User: The target is a carrier domain-containing protein from Persicobacteraceae.

Target sequence: MSPYYEKIKSILVGLKVAEDTIRPEADLINDLGLSSVDVVDLIFSIEAAYDLKIPEEEIHNLLTIKDLEAYIKNNVSLYHREH

Starting antibody Fv, numbered sequentially along each chain: VH: QVQLPESGPRLVKPSETLSLTCSVSGESISSDDYLWTWIRQHPGKGLEWIGNIHDDGTPNYSPSLKTRLTISIDTSKNQFYLRLNSATAADTAVYYCARLGVDYDSSTGPTAPDVVWGQGTTVTVSS VL: DIVMTQSPLSLPVTPGEPASISCRSSQSLLFSDGYSPLDWYLQKPGQSPQLLIYLASNRYSGVPDRFSGSGSGTYFTLKISRVEAEDVGVYYCMQALQGPLTFGQGTKVEIK

The two are predicted to dock like this:
Amino acid sequence: MSPYYEKIKSILVGLKVAEDTIRPEADLINDLGLSSVDVVDLIFSIEAAYDLKIPEEEIHNLLTIKDLEAYIKNNVSLYHREH
Amino acid sequence: QVQLPESGPRLVKPSETLSLTCSVSGESISSDDYLWTWIRQHPGKGLEWIGNIHDDGTPNYSPSLKTRLTISIDTSKNQFYLRLNSATAADTAVYYCARLGVDYDSSTGPTAPDVVWGQGTTVTVSS
Amino acid sequence: DIVMTQSPLSLPVTPGEPASISCRSSQSLLFSDGYSPLDWYLQKPGQSPQLLIYLASNRYSGVPDRFSGSGSGTYFTLKISRVEAEDVGVYYCMQALQGPLTFGQGTKVEIK
Repeated sequence: MSPYYEKIKSILVGLKVAEDTIRPEADLINDLGLSSVDVVDLIFSIEAAYDLKIPEEEIHNLLTIKDLEAYIKNNVSLYHREH
Repeated sequence: QVQLPESGPRLVKPSETLSLTCSVSGESISSDDYLWTWIRQHPGKGLEWIGNIHDDGTPNYSPSLKTRLTISIDTSKNQFYLRLNSATAADTAVYYCARLGVDYDSSTGPTAPDVVWGQGTTVTVSS
Repeated sequence: DIVMTQSPLSLPVTPGEPASISCRSSQSLLFSDGYSPLDWYLQKPGQSPQLLIYLASNRYSGVPDRFSGSGSGTYFTLKISRVEAEDVGVYYCMQALQGPLTFGQGTKVEIK
């Protein structure tokens, strides 16, 4: 699993998501049961962890954990990419 | 050492698909986490990032080209590819592949980048 | 997208004299660790681009020490202390803070 996936998983566990429901294809709302507020908290935690600003129009396209992981991988600085 | 020759048709008809191959030699494209990158340069103009692909197949596309663009990778052939559908004269350019890589270490900070460019291949889109 | 703006776009120089190129970004490139991911490339006539300076001020391997970079945040400068004939070409700044990677328009340096 990528370090981006593991960070997302860590944040979700902190939001009280059951660890056994956390999978790359899991839908944030429908599978993980996140409220709108939980999604906002998740986004803020990601932005803080990676020094990113995620445009609001992009948030609507981030439906699964895999979507979040791909977004982070593609938007972090070239100089701050993790392996 | 590492070389990234580009290959593919140099003349593409309008509305057809522009297809290029970057062949990586001197190193396996799966050995490190690099950005396998396409960059183009229109005649008399500057450099434009088109997109990249990670070794795990995760692509990243320029927003202006995203609807027409596919970048793919075949680690068994040590190659990555560019497909740009519905070509127009505006896609006439020199196309470069590049390998971009930097490791980050929280204790020492970012290191010098590991950057390799191909020699470039000119693609003309014309009837 | 982060827009990168270079000045001047054309820079005729006399060999042996200094040259200076500036680059501005539409938003701060300052990362939380204090670095600014701003790179400088030179494209010599008929060649692929080559990296000169990374993270605003670090010379890439094999780059002569007559090249220096400075700046942070939104404003960056590349300086050549004594221009040589082999320094002609187009200089590009590139931001590597976030995707999509974006380049300045280029500065054409040529002998006058």

Advisor: All structures and outcomes here are computed predictions, and none is confirmed by experiment.

User: What do light-chain S32→A and D33→N do in the first trial?

Advisor: Together they are predicted to be tolerated. Position 32 keeps its backbone hydrogen bond to target D51, which needs no particular side chain. Neutral asparagine loses the aspartate's hold on target H80, but new packing by light-chain F31 may compensate. The starting antibody remains the working design.

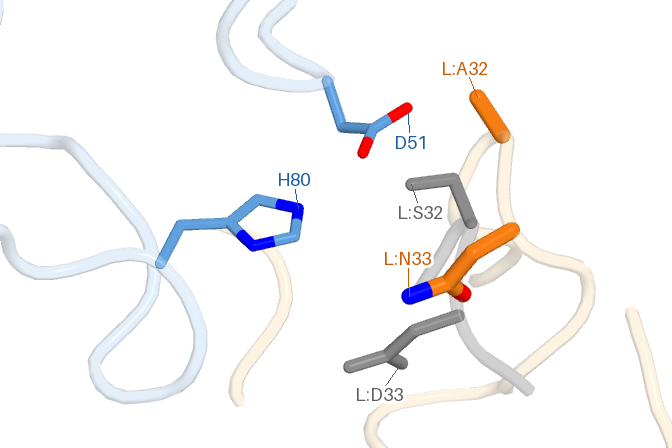
Light-chain S32→A and D33→N near target D51 and H80, with old side chains gray, new ones orange and target residues blue. Throughout, dashed lines are the polar contacts of just the one model drawn; the discussion ignores those that don't recur across predictions.

User: What about heavy-chain V102→L with light-chain G99→D?

Advisor: Predicted binding is much weaker. The valine rests against target L78 and Y79, while the glycine grazes target N74 and N75. Added bulk or charge may not fit, but the variant has no reliable placement, and neither mutation can be singled out.

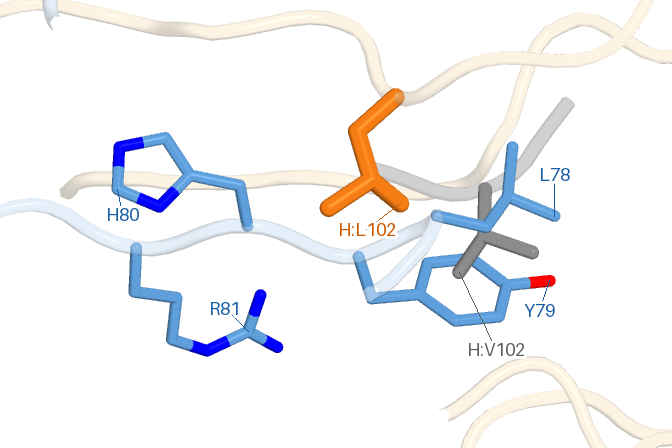
Heavy-chain V102→L near target L78 and Y79.

User: And light-chain G99→L alone?

Advisor: This is predicted to be very damaging. No dependable complex emerges, so it is only an inference that leucine lacks room beside target N74 and N75.

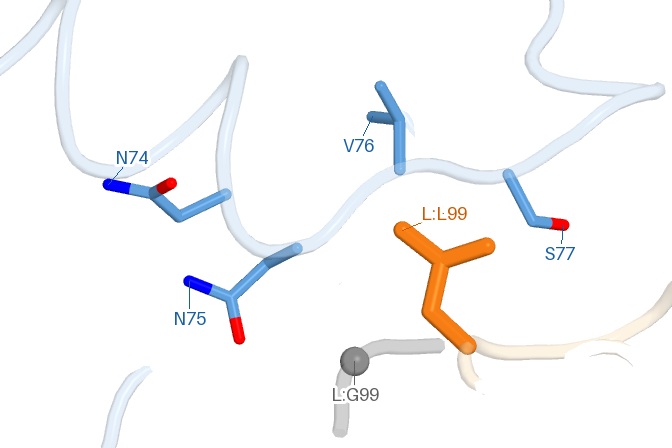
Light-chain G99→L near target N74, N75 and S77.

User: How do light-chain P37→R and A96→L fare?

Advisor: They make predicted binding far weaker. Both original residues touch target Y79, and the alanine's backbone hydrogen-bonds to target S77 and L78. Larger residues may crowd this site, though the new arrangement is too uncertain to tell.

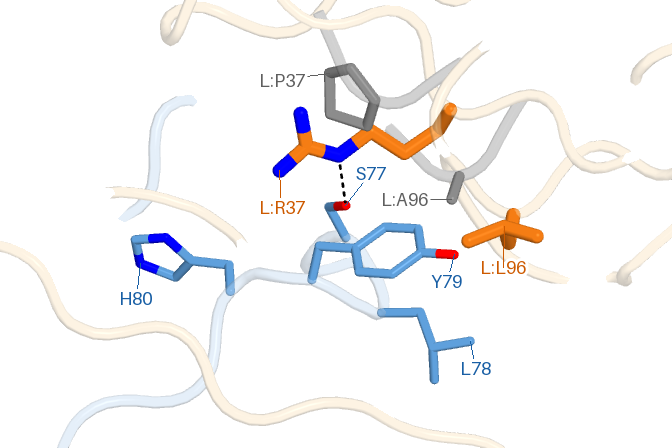
Light-chain P37→R and A96→L near target S77, L78 and Y79.

User: What happens with heavy-chain L35→F and T58→R?

Advisor: The pair is predicted to be very harmful. Originally, leucine lies against target R81 and threonine against target A70. The variant cannot be placed reliably, leaving the cause unclear.

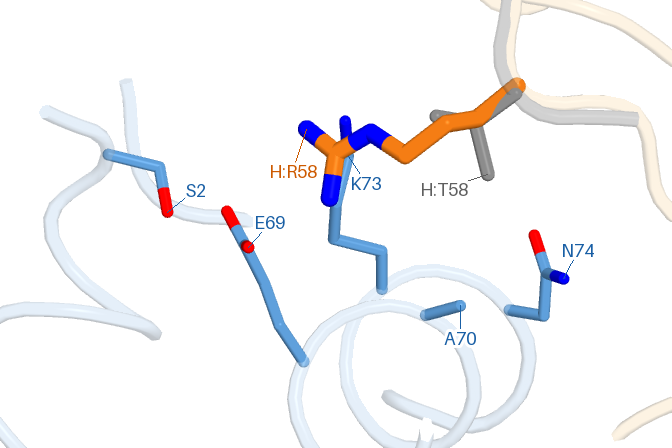
Heavy-chain T58→R, overlaid on the earlier design's pose, near target A70, K73 and N74.

User: And heavy-chain T58→R by itself?

Advisor: It is predicted to be harmless. Arginine keeps the contact with target A70 and forms a salt bridge with target D67. It also gains a hydrogen bond to target N74, while its neighbors lose theirs. The previous loss therefore probably involves L35→F, alone or in combination. The working design is unchanged.

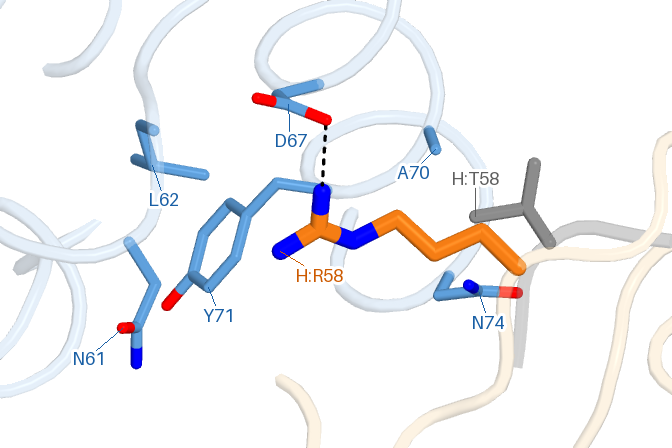
Heavy-chain T58→R near target D67, A70 and N74, with the old binder overlaid on the new pose.

User: What does heavy-chain D33→M do?

Advisor: Predicted binding is stronger. Methionine still touches target H83 and adds a backbone hydrogen bond to target R81, while light-chain F31 gains contact with target S77. A flexible, uncharged side chain may settle better against the target's tail. This becomes the working design.

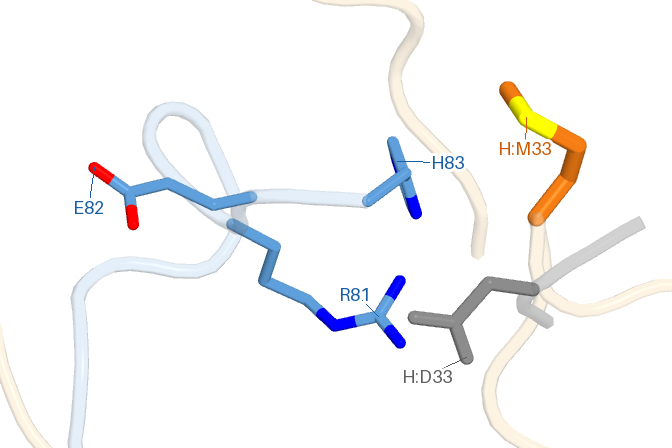
Heavy-chain D33→M near target R81, E82 and H83.

User: How about light-chain Q98→S?

Advisor: The mutation is predicted to be tolerated, but is not kept. Glutamine touches target L52 and hydrogen-bonds to the backbone of target K53, whereas the shorter serine only brushes target N75. Those contacts appear dispensable.

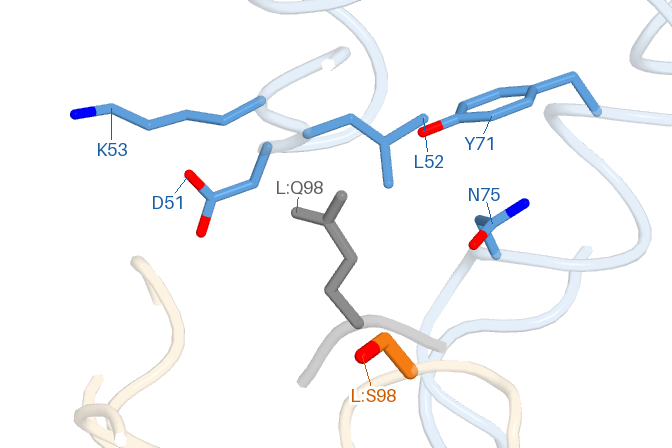
Light-chain Q98→S near target L52, K53 and N75.

User: And light-chain A96→L on its own?

Advisor: Predicted binding is weaker. Leucine still meets target L78 and Y79, but backbone pairing with L78 disappears, as does that between light-chain G99 and target N75. Its bulk may push the backbones apart.

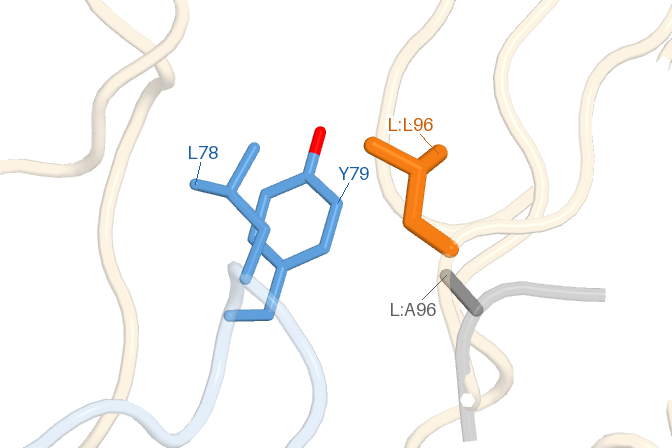
Light-chain A96→L near target L78 and Y79.

User: What about heavy-chain H54→I with light-chain S32→H?

Advisor: This combination is predicted to be advantageous. Isoleucine stays against target K73 but gives up a hydrogen bond to target N74. The new light-chain histidine keeps serine's hydrogen bonds to target D51 and adds packing there, and heavy-chain N60 gains a hydrogen bond to target N75. Either mutation could be responsible, and both enter the working design.

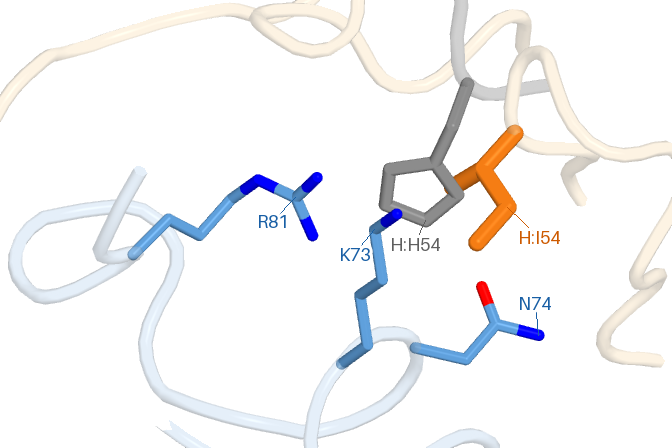
Heavy-chain H54→I near target K73, N74 and R81.

User: What comes of heavy-chain M33→H?

Advisor: Predicted binding is about the same. Both side chains lean on target H83, suggesting that this contact does not specifically need methionine. The working design retains M33.

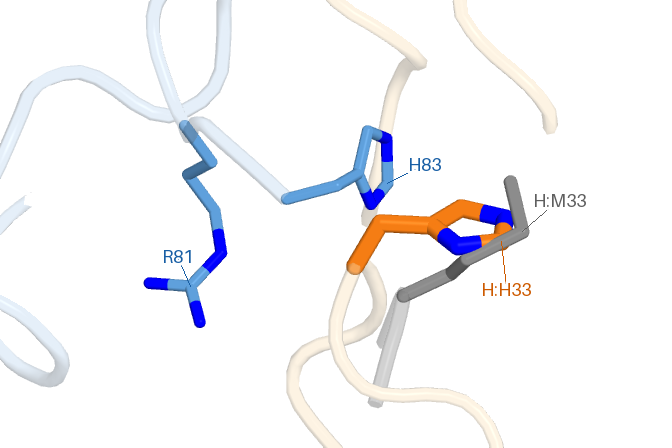
Heavy-chain M33→H near target R81 and H83.

User: How do light-chain F31→L and Y54→R fare?

Advisor: They are predicted to be highly damaging. Phenylalanine spans target Y50, D51, S77 and H80, while leucine reaches only D51 and H80. Arginine, at a framework position, still touches target Y79 but replaces a ring with a charge. This trial cannot separate their effects.

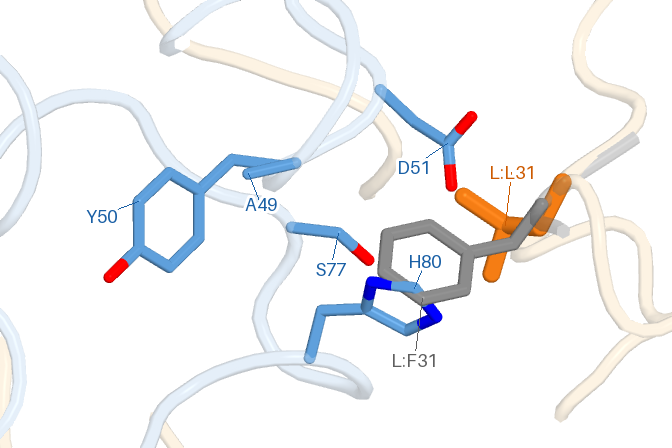
Light-chain F31→L near target Y50, D51, S77 and H80.

User: And light-chain F31→P?

Advisor: Predicted binding is much weaker. Of phenylalanine's partners, proline keeps only target D51. Its compact ring probably cannot bridge the two target loops.

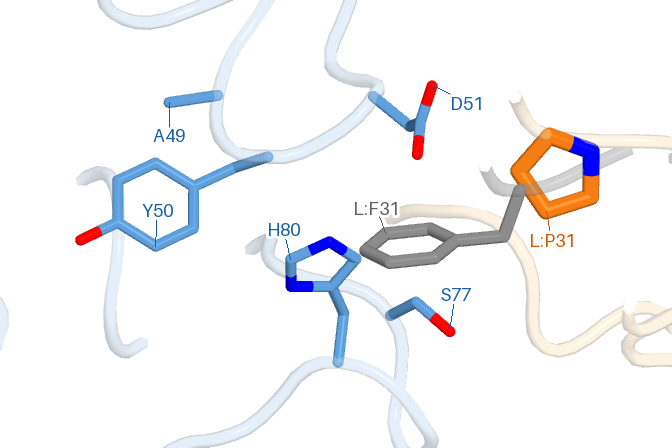
Light-chain F31→P near target Y50, D51 and H80.

User: What does light-chain G99→H do?

Advisor: It is predicted to be very harmful. Histidine touches target S77 but loses glycine's backbone pairing with target N75. As with the other replacements here, a side chain may prevent close approach.

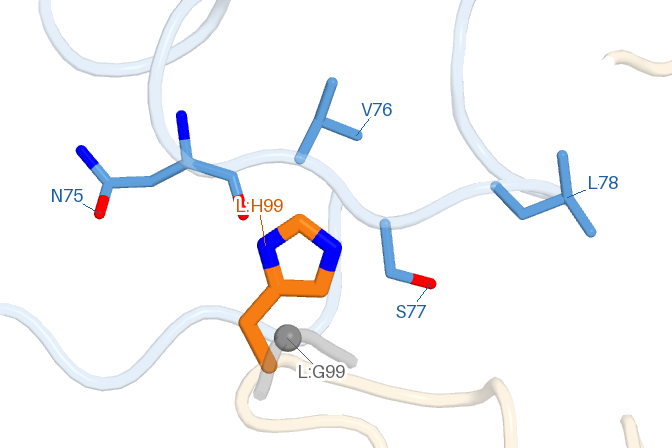
Light-chain G99→H near target N75 and S77, with the old binder overlaid on the new pose.

User: What about heavy-chain T111→D?

Advisor: Far weaker binding is predicted. Both residues merely graze target Y79, so their direct contacts do not explain it. Neighboring heavy-chain P110 loses contact with that tyrosine, hinting that the charge may disturb CDR-H3.

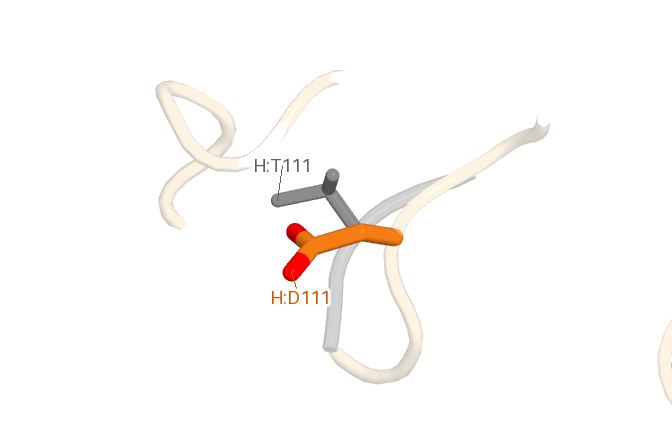
Heavy-chain T111→D, with no target residue close enough to draw.

User: How does light-chain F31→I fare?

Advisor: It is predicted to be severely damaging. Isoleucine retains target D51 and H80 but misses Y50 and S77, and light-chain D33 lets go of target H80. Hydrophobicity alone seems a poor substitute for a broad aromatic ring.

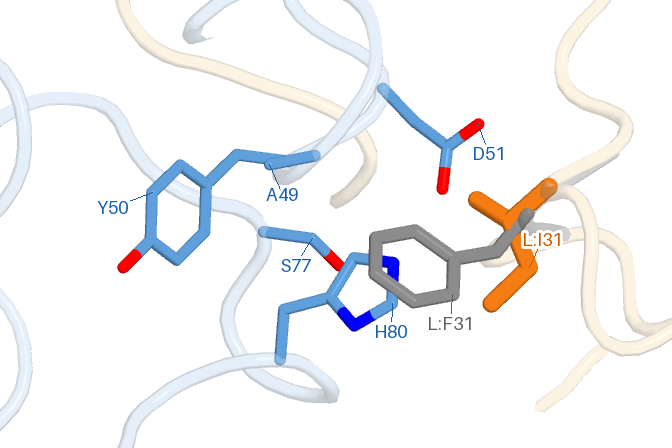
Light-chain F31→I near target Y50, D51, S77 and H80.

User: And heavy-chain G101→Y?

Advisor: This mutation is predicted to be helpful. Glycine scarcely reaches target L78, whereas tyrosine lies against target H83, and light-chain A96 regains its backbone hydrogen bond to target S77. These gains apparently outweigh lost heavy-chain contacts with target K73, N74 and R81. It joins the working design.

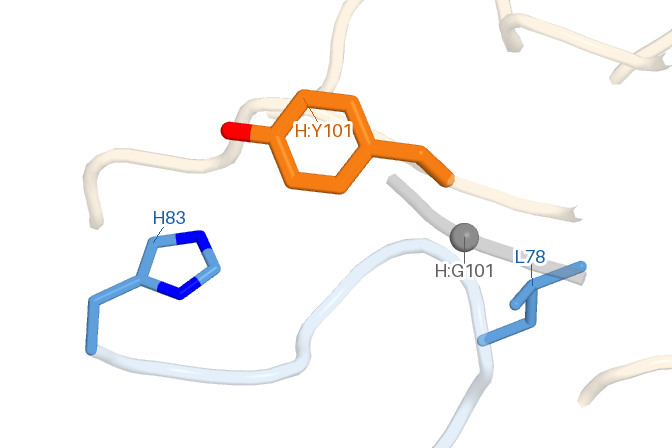
Heavy-chain G101→Y near target L78 and H83.

User: Which design is best overall?

Advisor: The best carries heavy-chain D33→M, H54→I and G101→Y with light-chain S32→H. Its predicted binding is much stronger than at the start, and its interface is modelled confidently.

Its sequence: VH: QVQLPESGPRLVKPSETLSLTCSVSGESISSDMYLWTWIRQHPGKGLEWIGNIIDDGTPNYSPSLKTRLTISIDTSKNQFYLRLNSATAADTAVYYCARLYVDYDSSTGPTAPDVVWGQGTTVTVSS VL: DIVMTQSPLSLPVTPGEPASISCRSSQSLLFHDGYSPLDWYLQKPGQSPQLLIYLASNRYSGVPDRFSGSGSGTYFTLKISRVEAEDVGVYYCMQALQGPLTFGQGTKVEIK

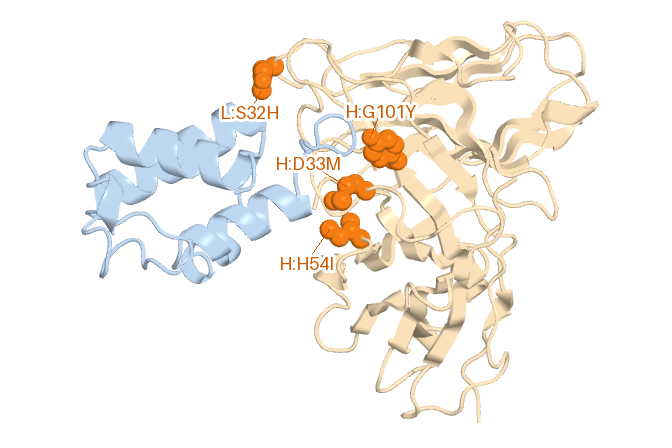
The whole final complex, with the target pale blue, the binder pale orange and side chains that differ from the start as orange spheres.

User: What does this target want from a binder?

Advisor: The predictions favor a close grip on its C-terminal tail. Target Y79 sits among heavy-chain V102, P110 and P113 and light-chain P37, Y54 and L55, a largely nonpolar lining to which light-chain D39 adds a hydrogen bond. Small residues at light-chain A96 and G99 appear to let CDR-L3 pair with the target's backbone, and aromatic light-chain F31 bridges target Y50, D51 and H80.

Near target H83, the predictions favor tyrosine at heavy-chain 101 and methionine or histidine at heavy-chain 33, although M33 has no steady contact in the final complex. Heavy-chain I54 and light-chain H32 are supported only as a pair, while heavy-chain 58 and light-chain 98 allow some variation.

They disfavor enlarging light-chain A96 or G99, replacing the aromatic ring of light-chain F31, and placing aspartate at heavy-chain 111. Phenylalanine at heavy-chain 35 is also suspect.